Interviewer: Which surface of the target does this binder cover?

Designer: The target is a GST N-terminal domain-containing protein from Bermanella, and the binder, a nanobody, lies across a patch of loops and adjoining helices. Every structure and binding outcome here is a computed prediction, with no experiment behind it.

Interviewer: The target sequence is: MEKVASGLTLYVSDTCPYCTKVKKQVKHLNIPLTIKNLDRCHIYQKELLSGGGKAQVPCLKIDRSKGVEWVYRSEQIANYMDKKFQPKAKQRQLERASG

The starting nanobody is: EVQLVESGGGLVQPGGSLRLSCVGSGRLDSSYNVGWYRQAPGQEPEFLARITSRGSLEYADSVKGRFTISRDLAKSTVYLQMDYLKPEDTAVYYCNAINMRNYLYAWGQGTQVTVSS

Here is the predicted structure of the unmutated complex.
Amino acid sequence: MEKVASGLTLYVSDTCPYCTKVKKQVKHLNIPLTIKNLDRCHIYQKELLSGGGKAQVPCLKIDRSKGVEWVYRSEQIANYMDKKFQPKAKQRQLERASG
Amino acid sequence: EVQLVESGGGLVQPGGSLRLSCVGSGRLDSSYNVGWYRQAPGQEPEFLARITSRGSLEYADSVKGRFTISRDLAKSTVYLQMDYLKPEDTAVYYCNAINMRNYLYAWGQGTQVTVSS
């Protein structure tokens, strides 16, 4: 059984370009998370629908101490990952450049 | 979005055939990838076959040569023809569709296939 200490699960599809972009970011930032591919397993789609309310990809499941958060927009997912996993110095550079 | 209903499952003897149907509430046209999956008790879920939005057919190695996926756009139906059935094919069979414009999935509720003497 694979466990990921980050409390993050990313639901994806191989044919979705937004999923591909988020997966590339995960690899670039070396983010420790579980990836669940909906193309291959109906159980992952049931998890996403019952937990998050719709079976849409990409979706980031965030396990928090007070409950579970489901983030469905690729832009919001990317922003969360940048803020949480970017090195401190690089994060300051990105904030200045986006200003 | 589209709703899916599977039918055609049942009890069949080894070596027999079944045809499963996945009927959509709307057209299952080039906006969708449509696939078949199965899950047996105590087993991991398994991909079987897909017809892509571009019309390509994809099959898992475990069923290639025995299963055939096809589509009837006028009836909003995707079929899975299953031949030379084995006890190992016993499972709940599901269809799904992914809308290629917004990447929403639709799922059927599943249909039981039992292959037994």

Numbering runs sequentially along each chain, with no antibody scheme. How do the two meet at the outset?

Designer: Largely through the binder's third variable loop, CDR3. Its Tyr103 and Tyr105 form backbone-to-backbone hydrogen bonds with target Val57 and Ala55 respectively, while its Asn102 and Leu104 meet target Gln56. Framework residues Tyr37, Pro45, Tyr94 and Trp107 cover the target's stretch from Asp39 to Gln45. Each step is compared with the template, meaning the best design so far.

Interviewer: Should I prioritize N102L when choosing which binders to make?

Designer: No, predicted binding falls. Binder Asn102 makes a backbone hydrogen bond with target Gln56, and with leucine the complex has no reliable placement. A greasy side chain may suit this polar neighbourhood poorly, though the contacts don't establish that.

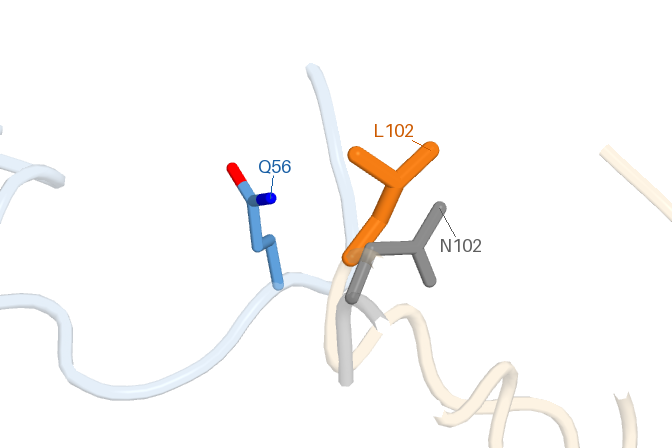
N102L beside target Gln56, with the old side chain gray, the new one orange and the target's residues blue. Dashes in these pictures mark polar contacts in a single prediction; the text goes by what most predictions agree on, which may be fewer bonds.

Interviewer: Pick the right word for binding with R50Y and Y105R together: stronger or weaker?

Designer: Much weaker, as modelled. Binder Arg50, in CDR2, only grazes target Asp39, but binder Tyr105 rests against target Ser13 and Leu38 and hydrogen-bonds to Asp39. The variant has no dependable binding geometry. Trading that ring for a flexible, charged chain is a plausible cause, but the two replacements can't be separated.

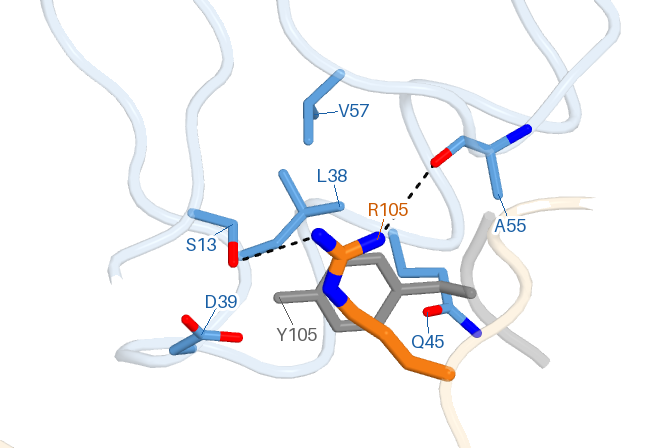
Y105R with target Ser13, Leu38, Asp39, Gln45, Ala55 and Val57.

Interviewer: Predict the consequence of Y105L for target engagement.

Designer: Probably weaker engagement. Leucine remains hydrophobic, but it lacks the broad, flat face that tyrosine offers target Ser13 and Leu38, and its side chain cannot hydrogen-bond. Its own contacts are uncertain, so I can only infer that greasiness alone is insufficient here.

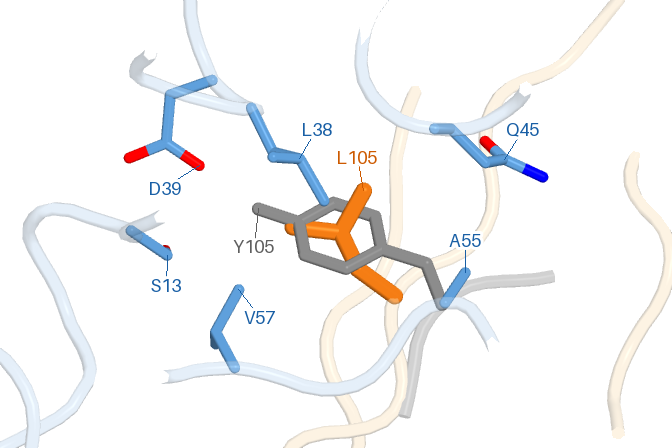
Y105L with target Ser13, Leu38, Asp39, Gln45, Ala55 and Val57.

Interviewer: Is Y105N expected to be affinity-enhancing or affinity-reducing?

Designer: Expected to be sharply reducing, with no trustworthy docked arrangement. Asparagine can hydrogen-bond, but it is short and polar. That it fares even worse than leucine suggests that covering target Leu38 with nonpolar surface matters.

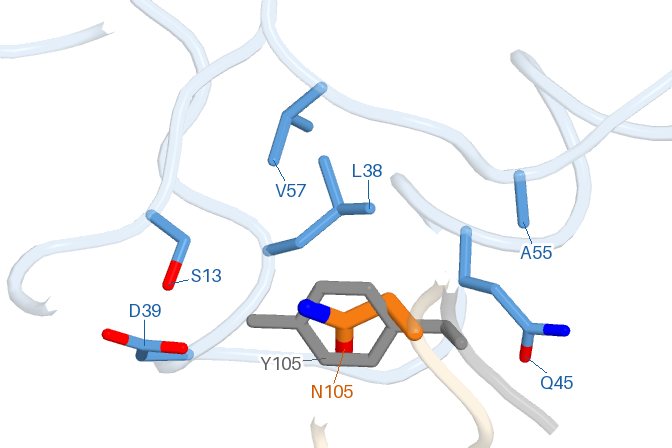
Y105N with target Ser13, Leu38, Asp39, Gln45, Ala55 and Val57.

Interviewer: Does M100K deserve priority?

Designer: No, computed binding drops, and the starting design remains the template. Binder Met100, in CDR3, just brushes target Thr15, and the lysine variant can't be placed with confidence. A charge at the interface edge may be costly, but so faint a contact explains little.

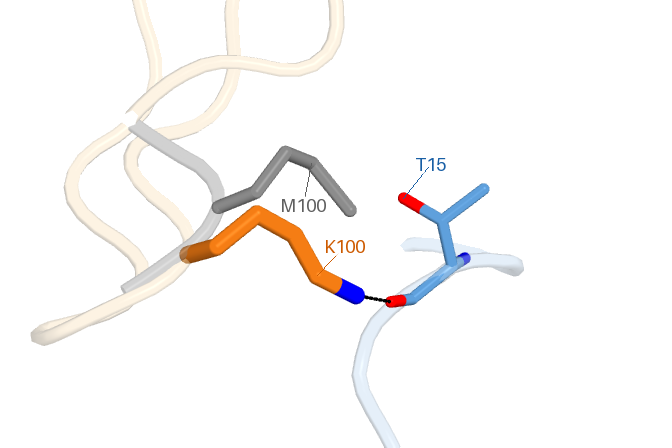
M100K beside target Thr15.

Interviewer: Stronger or weaker for N102S?

Designer: Much stronger in the prediction, so this becomes the template. Serine keeps the backbone hydrogen bond with target Gln56, while binder Pro45 and Trp107 lose their contact with target Cys41. Those changes don't explain the gain. Serine may better suit the local shape of CDR3.

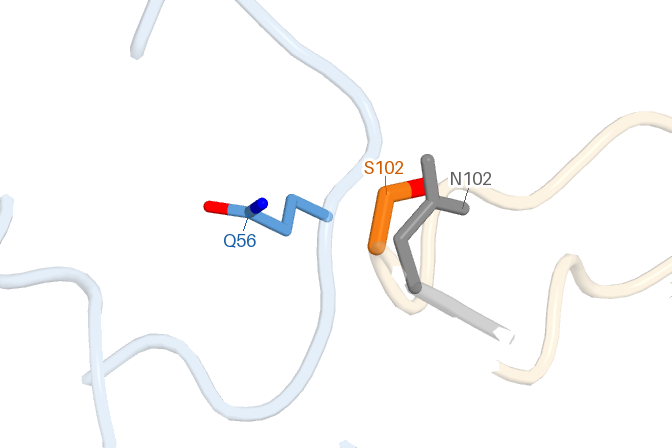
N102S beside target Gln56.

Interviewer: What do you predict for engagement when S53T and Y105F come together?

Designer: Probably stronger engagement, and both enter the template. Binder position 53, in CDR2, has no persistent target contact before or after. Phe105 gives up tyrosine's hydrogen bonds to target Asp39 and the Leu38 backbone, but keeps the backbone bond to Ala55 and now lies against Asp39 and Gln45 as well as Ser13 and Leu38. Binder Asn96 also gains a hydrogen bond to target Asp39. Removing the hydroxyl may let the ring settle while Asn96 takes over the polar role, although neither replacement is isolated.

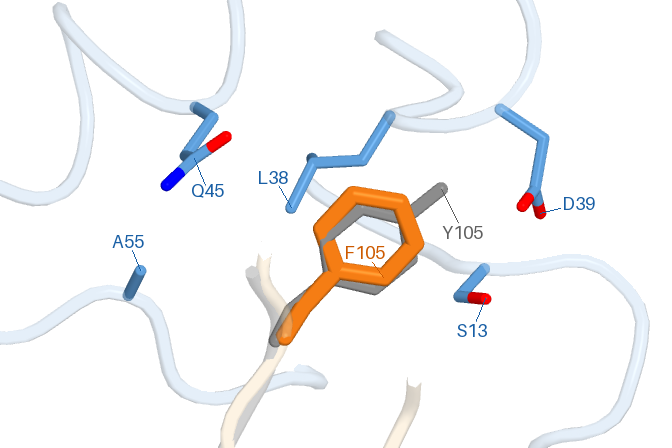
Y105F with target Ser13, Leu38, Asp39, Gln45 and Ala55.

Interviewer: Would you expect N96H to enhance or reduce affinity?

Designer: I expect a large reduction. It replaces the CDR3 amide that hydrogen-bonds to target Asp39, and no convincing complex emerges. Histidine can donate a hydrogen bond too, but its bulkier ring probably can't present one from the same spot.

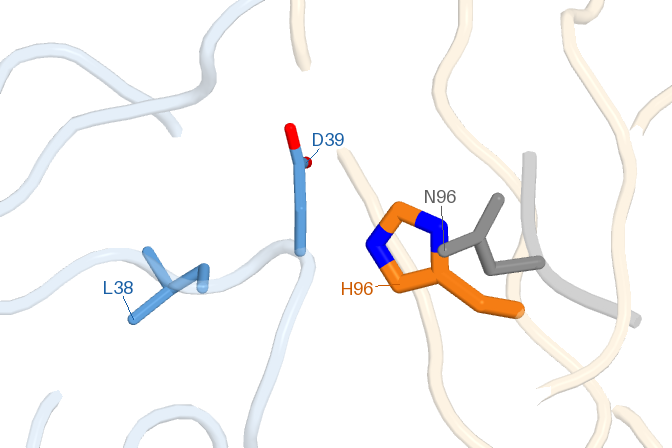
N96H beside target Leu38 and Asp39.

Interviewer: Should I prioritize S102N combined with F105H?

Designer: No, predicted binding falls steeply. Both positions keep their backbone hydrogen bonds. His105 still meets target Ser13 and Leu38, but exchanges Asp39 and Gln45 for Val57. The bonds from binder Asn33 to target Thr15 and binder Asn96 to target Asp39 disappear. The step undoes a favourable serine and makes the ring more polar, so either may contribute.

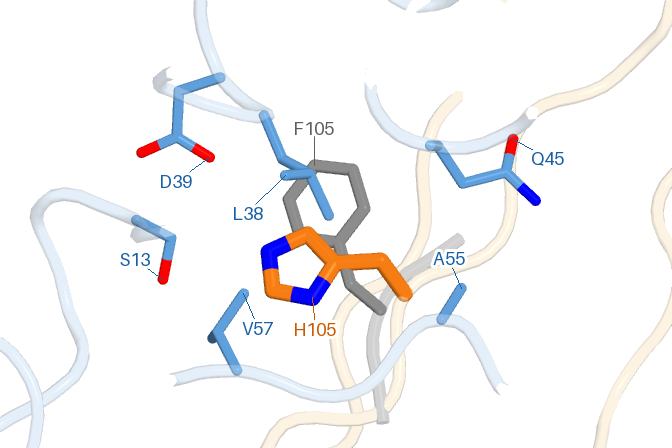
F105H with target Ser13, Leu38, Asp39, Gln45, Ala55 and Val57.

Interviewer: Which word fits N99L plus L104E, stronger or weaker?

Designer: Weaker, by a wide predicted margin. In CDR3, Asn99 has no lasting contact with the target, whereas Leu104 leans on target Gln56. The variant's placement is unresolved. Glutamate may spoil that packing, or leucine at 99 may disturb the loop.

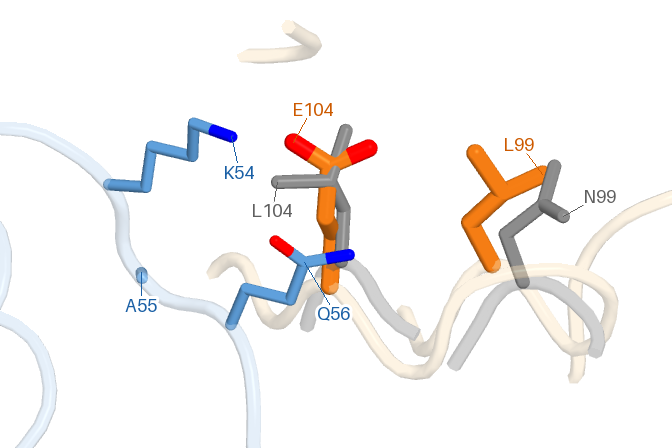
L104E and N99L with target Lys54, Ala55 and Gln56.

Interviewer: What is the likely consequence of I98L for engagement?

Designer: Probably stronger engagement, and it joins the template. Binder Ile98, in CDR3, only skims target Ser13, Thr15, Cys16 and Val57. Leucine sits properly against Cys16, and binder Met100 gains contact with target Pro17. The two side chains are equal in size, so moving the branch away from the backbone seems to improve the fit against this nonpolar spot.

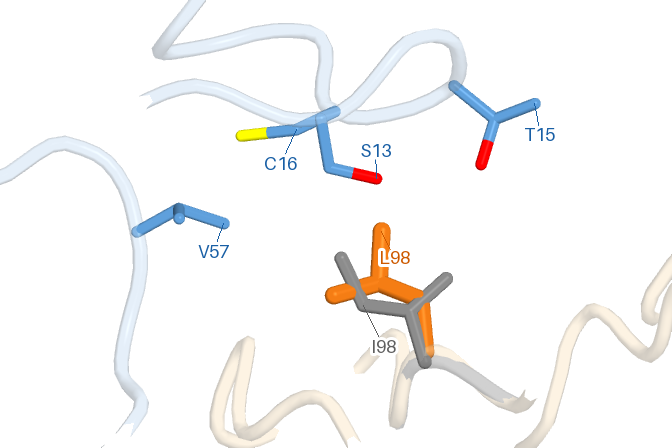
I98L with target Ser13, Thr15, Cys16 and Val57.

Interviewer: Is R50F expected to raise or lower affinity?

Designer: Expected to lower it. In this template binder Arg50 rests on target Thr15, and phenylalanine does too. Elsewhere, binder Gln39 loses its hydrogen bond to target His42, and binder Tyr103 loses its packing against target Val57. The rigid ring may shift how the whole nanobody sits.

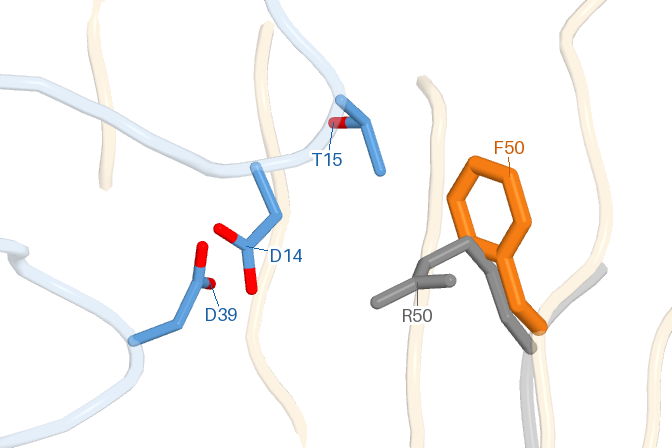
R50F with target Asp14, Thr15 and Asp39.

Interviewer: Is R50T with L104Q a pair to prioritize?

Designer: No, modelled binding drops a long way. The template has Arg50 against target Thr15 and Leu104 against target Gln56, while the variant finds no well-defined position. Threonine has less reach and glutamine is more polar, so both contacts could suffer, and I can't apportion the loss.

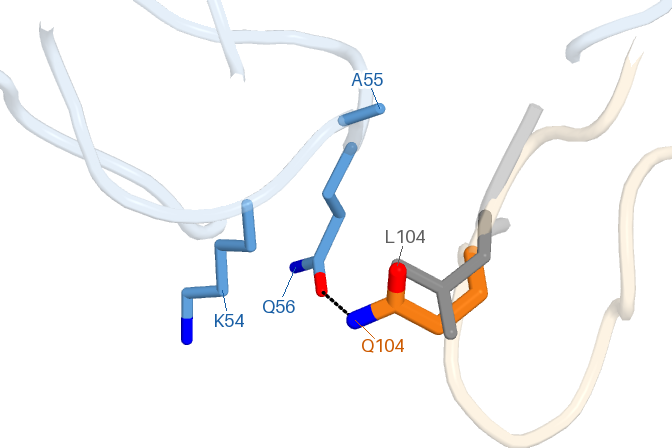
L104Q with target Lys54, Ala55 and Gln56.

Interviewer: Is the Y103I variant's binding stronger or weaker?

Designer: Predicted to be far weaker. Binder Tyr103 spreads over target Pro17, Tyr18 and Val57. Isoleucine keeps the backbone bond to Val57 but trades Pro17 for Cys16, and binder Phe105 loses target Gln45. Aromatic rings stack well against proline, which may be what a branched chain can't reproduce.

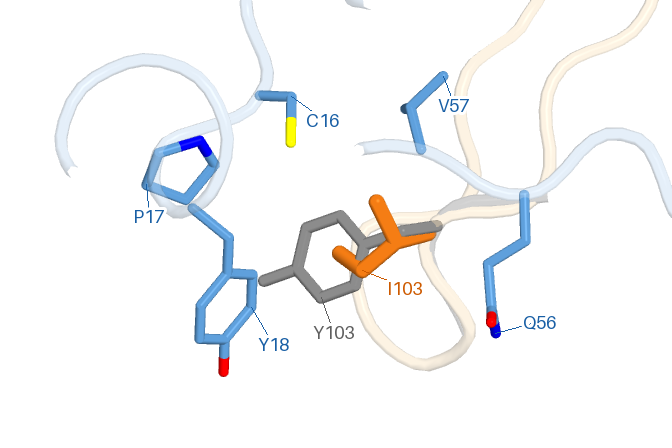
Y103I with target Cys16, Pro17, Tyr18, Gln56 and Val57.

Interviewer: Predict what S102E does to engagement.

Designer: Probably no real change, so the template keeps serine. Glutamate makes the same backbone hydrogen bond with target Gln56. Since a long, charged side chain does about as well, small size is unlikely to explain serine's advantage over asparagine.

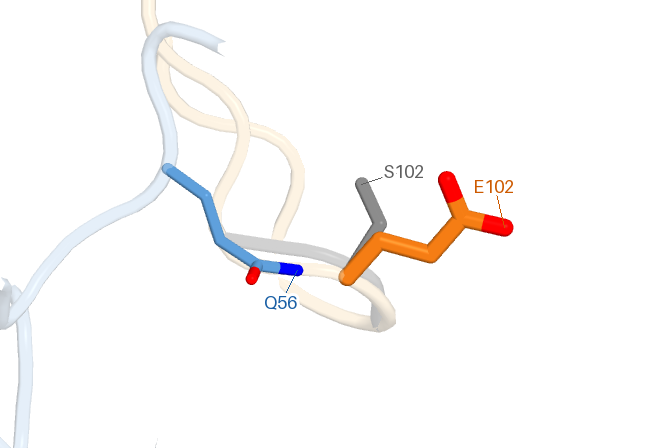
S102E beside target Gln56.

Interviewer: Is Y103V likely to be affinity-enhancing or affinity-reducing?

Designer: Expected to be reducing. Valine holds the backbone bond to target Val57 and touches Tyr18, Gln56 and Val57, but leaves Pro17, and binder Phe105 again loses target Gln45. That supports a role for the ring, though the contacts don't say why valine suffers less than isoleucine.

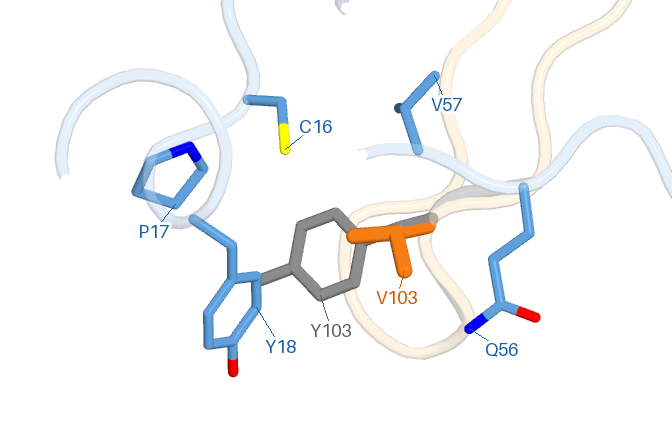
Y103V with target Cys16, Pro17, Tyr18, Gln56 and Val57.

Interviewer: Which design comes out best overall?

Designer: The one carrying S53T, I98L, N102S and Y105F. It is predicted to bind far better than the start, with a confidently modelled interface.

Its sequence is: EVQLVESGGGLVQPGGSLRLSCVGSGRLDSSYNVGWYRQAPGQEPEFLARITTRGSLEYADSVKGRFTISRDLAKSTVYLQMDYLKPEDTAVYYCNALNMRSYLFAWGQGTQVTVSS

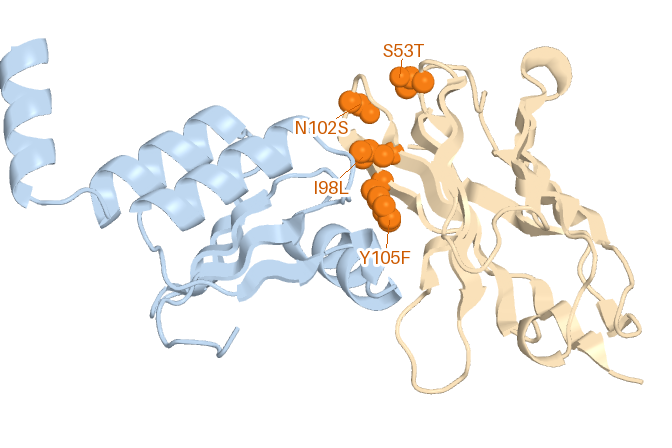
The whole final complex, with the target pale blue, the binder pale orange and the side chains that differ from the start as orange spheres.

Interviewer: What does this target want from a binder?

Designer: The predictions favor a CDR3 whose backbone hydrogen-bonds along target Ala55 to Val57, carrying two aromatic rings: Tyr103 over target Pro17 and Tyr18, and Phe105 against target Ser13, Leu38, Asp39 and Gln45. Phenylalanine's advantage over tyrosine appears only alongside S53T. They also favor binder Leu98 against target Cys16, binder Asn96 as a compact partner for target Asp39, and serine or glutamate at binder position 102. Around that core, framework Tyr37, Gln39, Tyr94 and Trp107 cover target Asp39, His42 and Gln45.

In the binder, the predictions disfavor isoleucine or valine at 103, leucine or asparagine at 102 or 105, histidine at 96, lysine for Met100 and phenylalanine for Arg50. Polar replacements for Leu104, and arginine or histidine at 105, lose only in combinations, so the case against them is less certain. Preserving the backbone bonds is not enough, since several variants keep them and still lose predicted binding when the side chains around them change.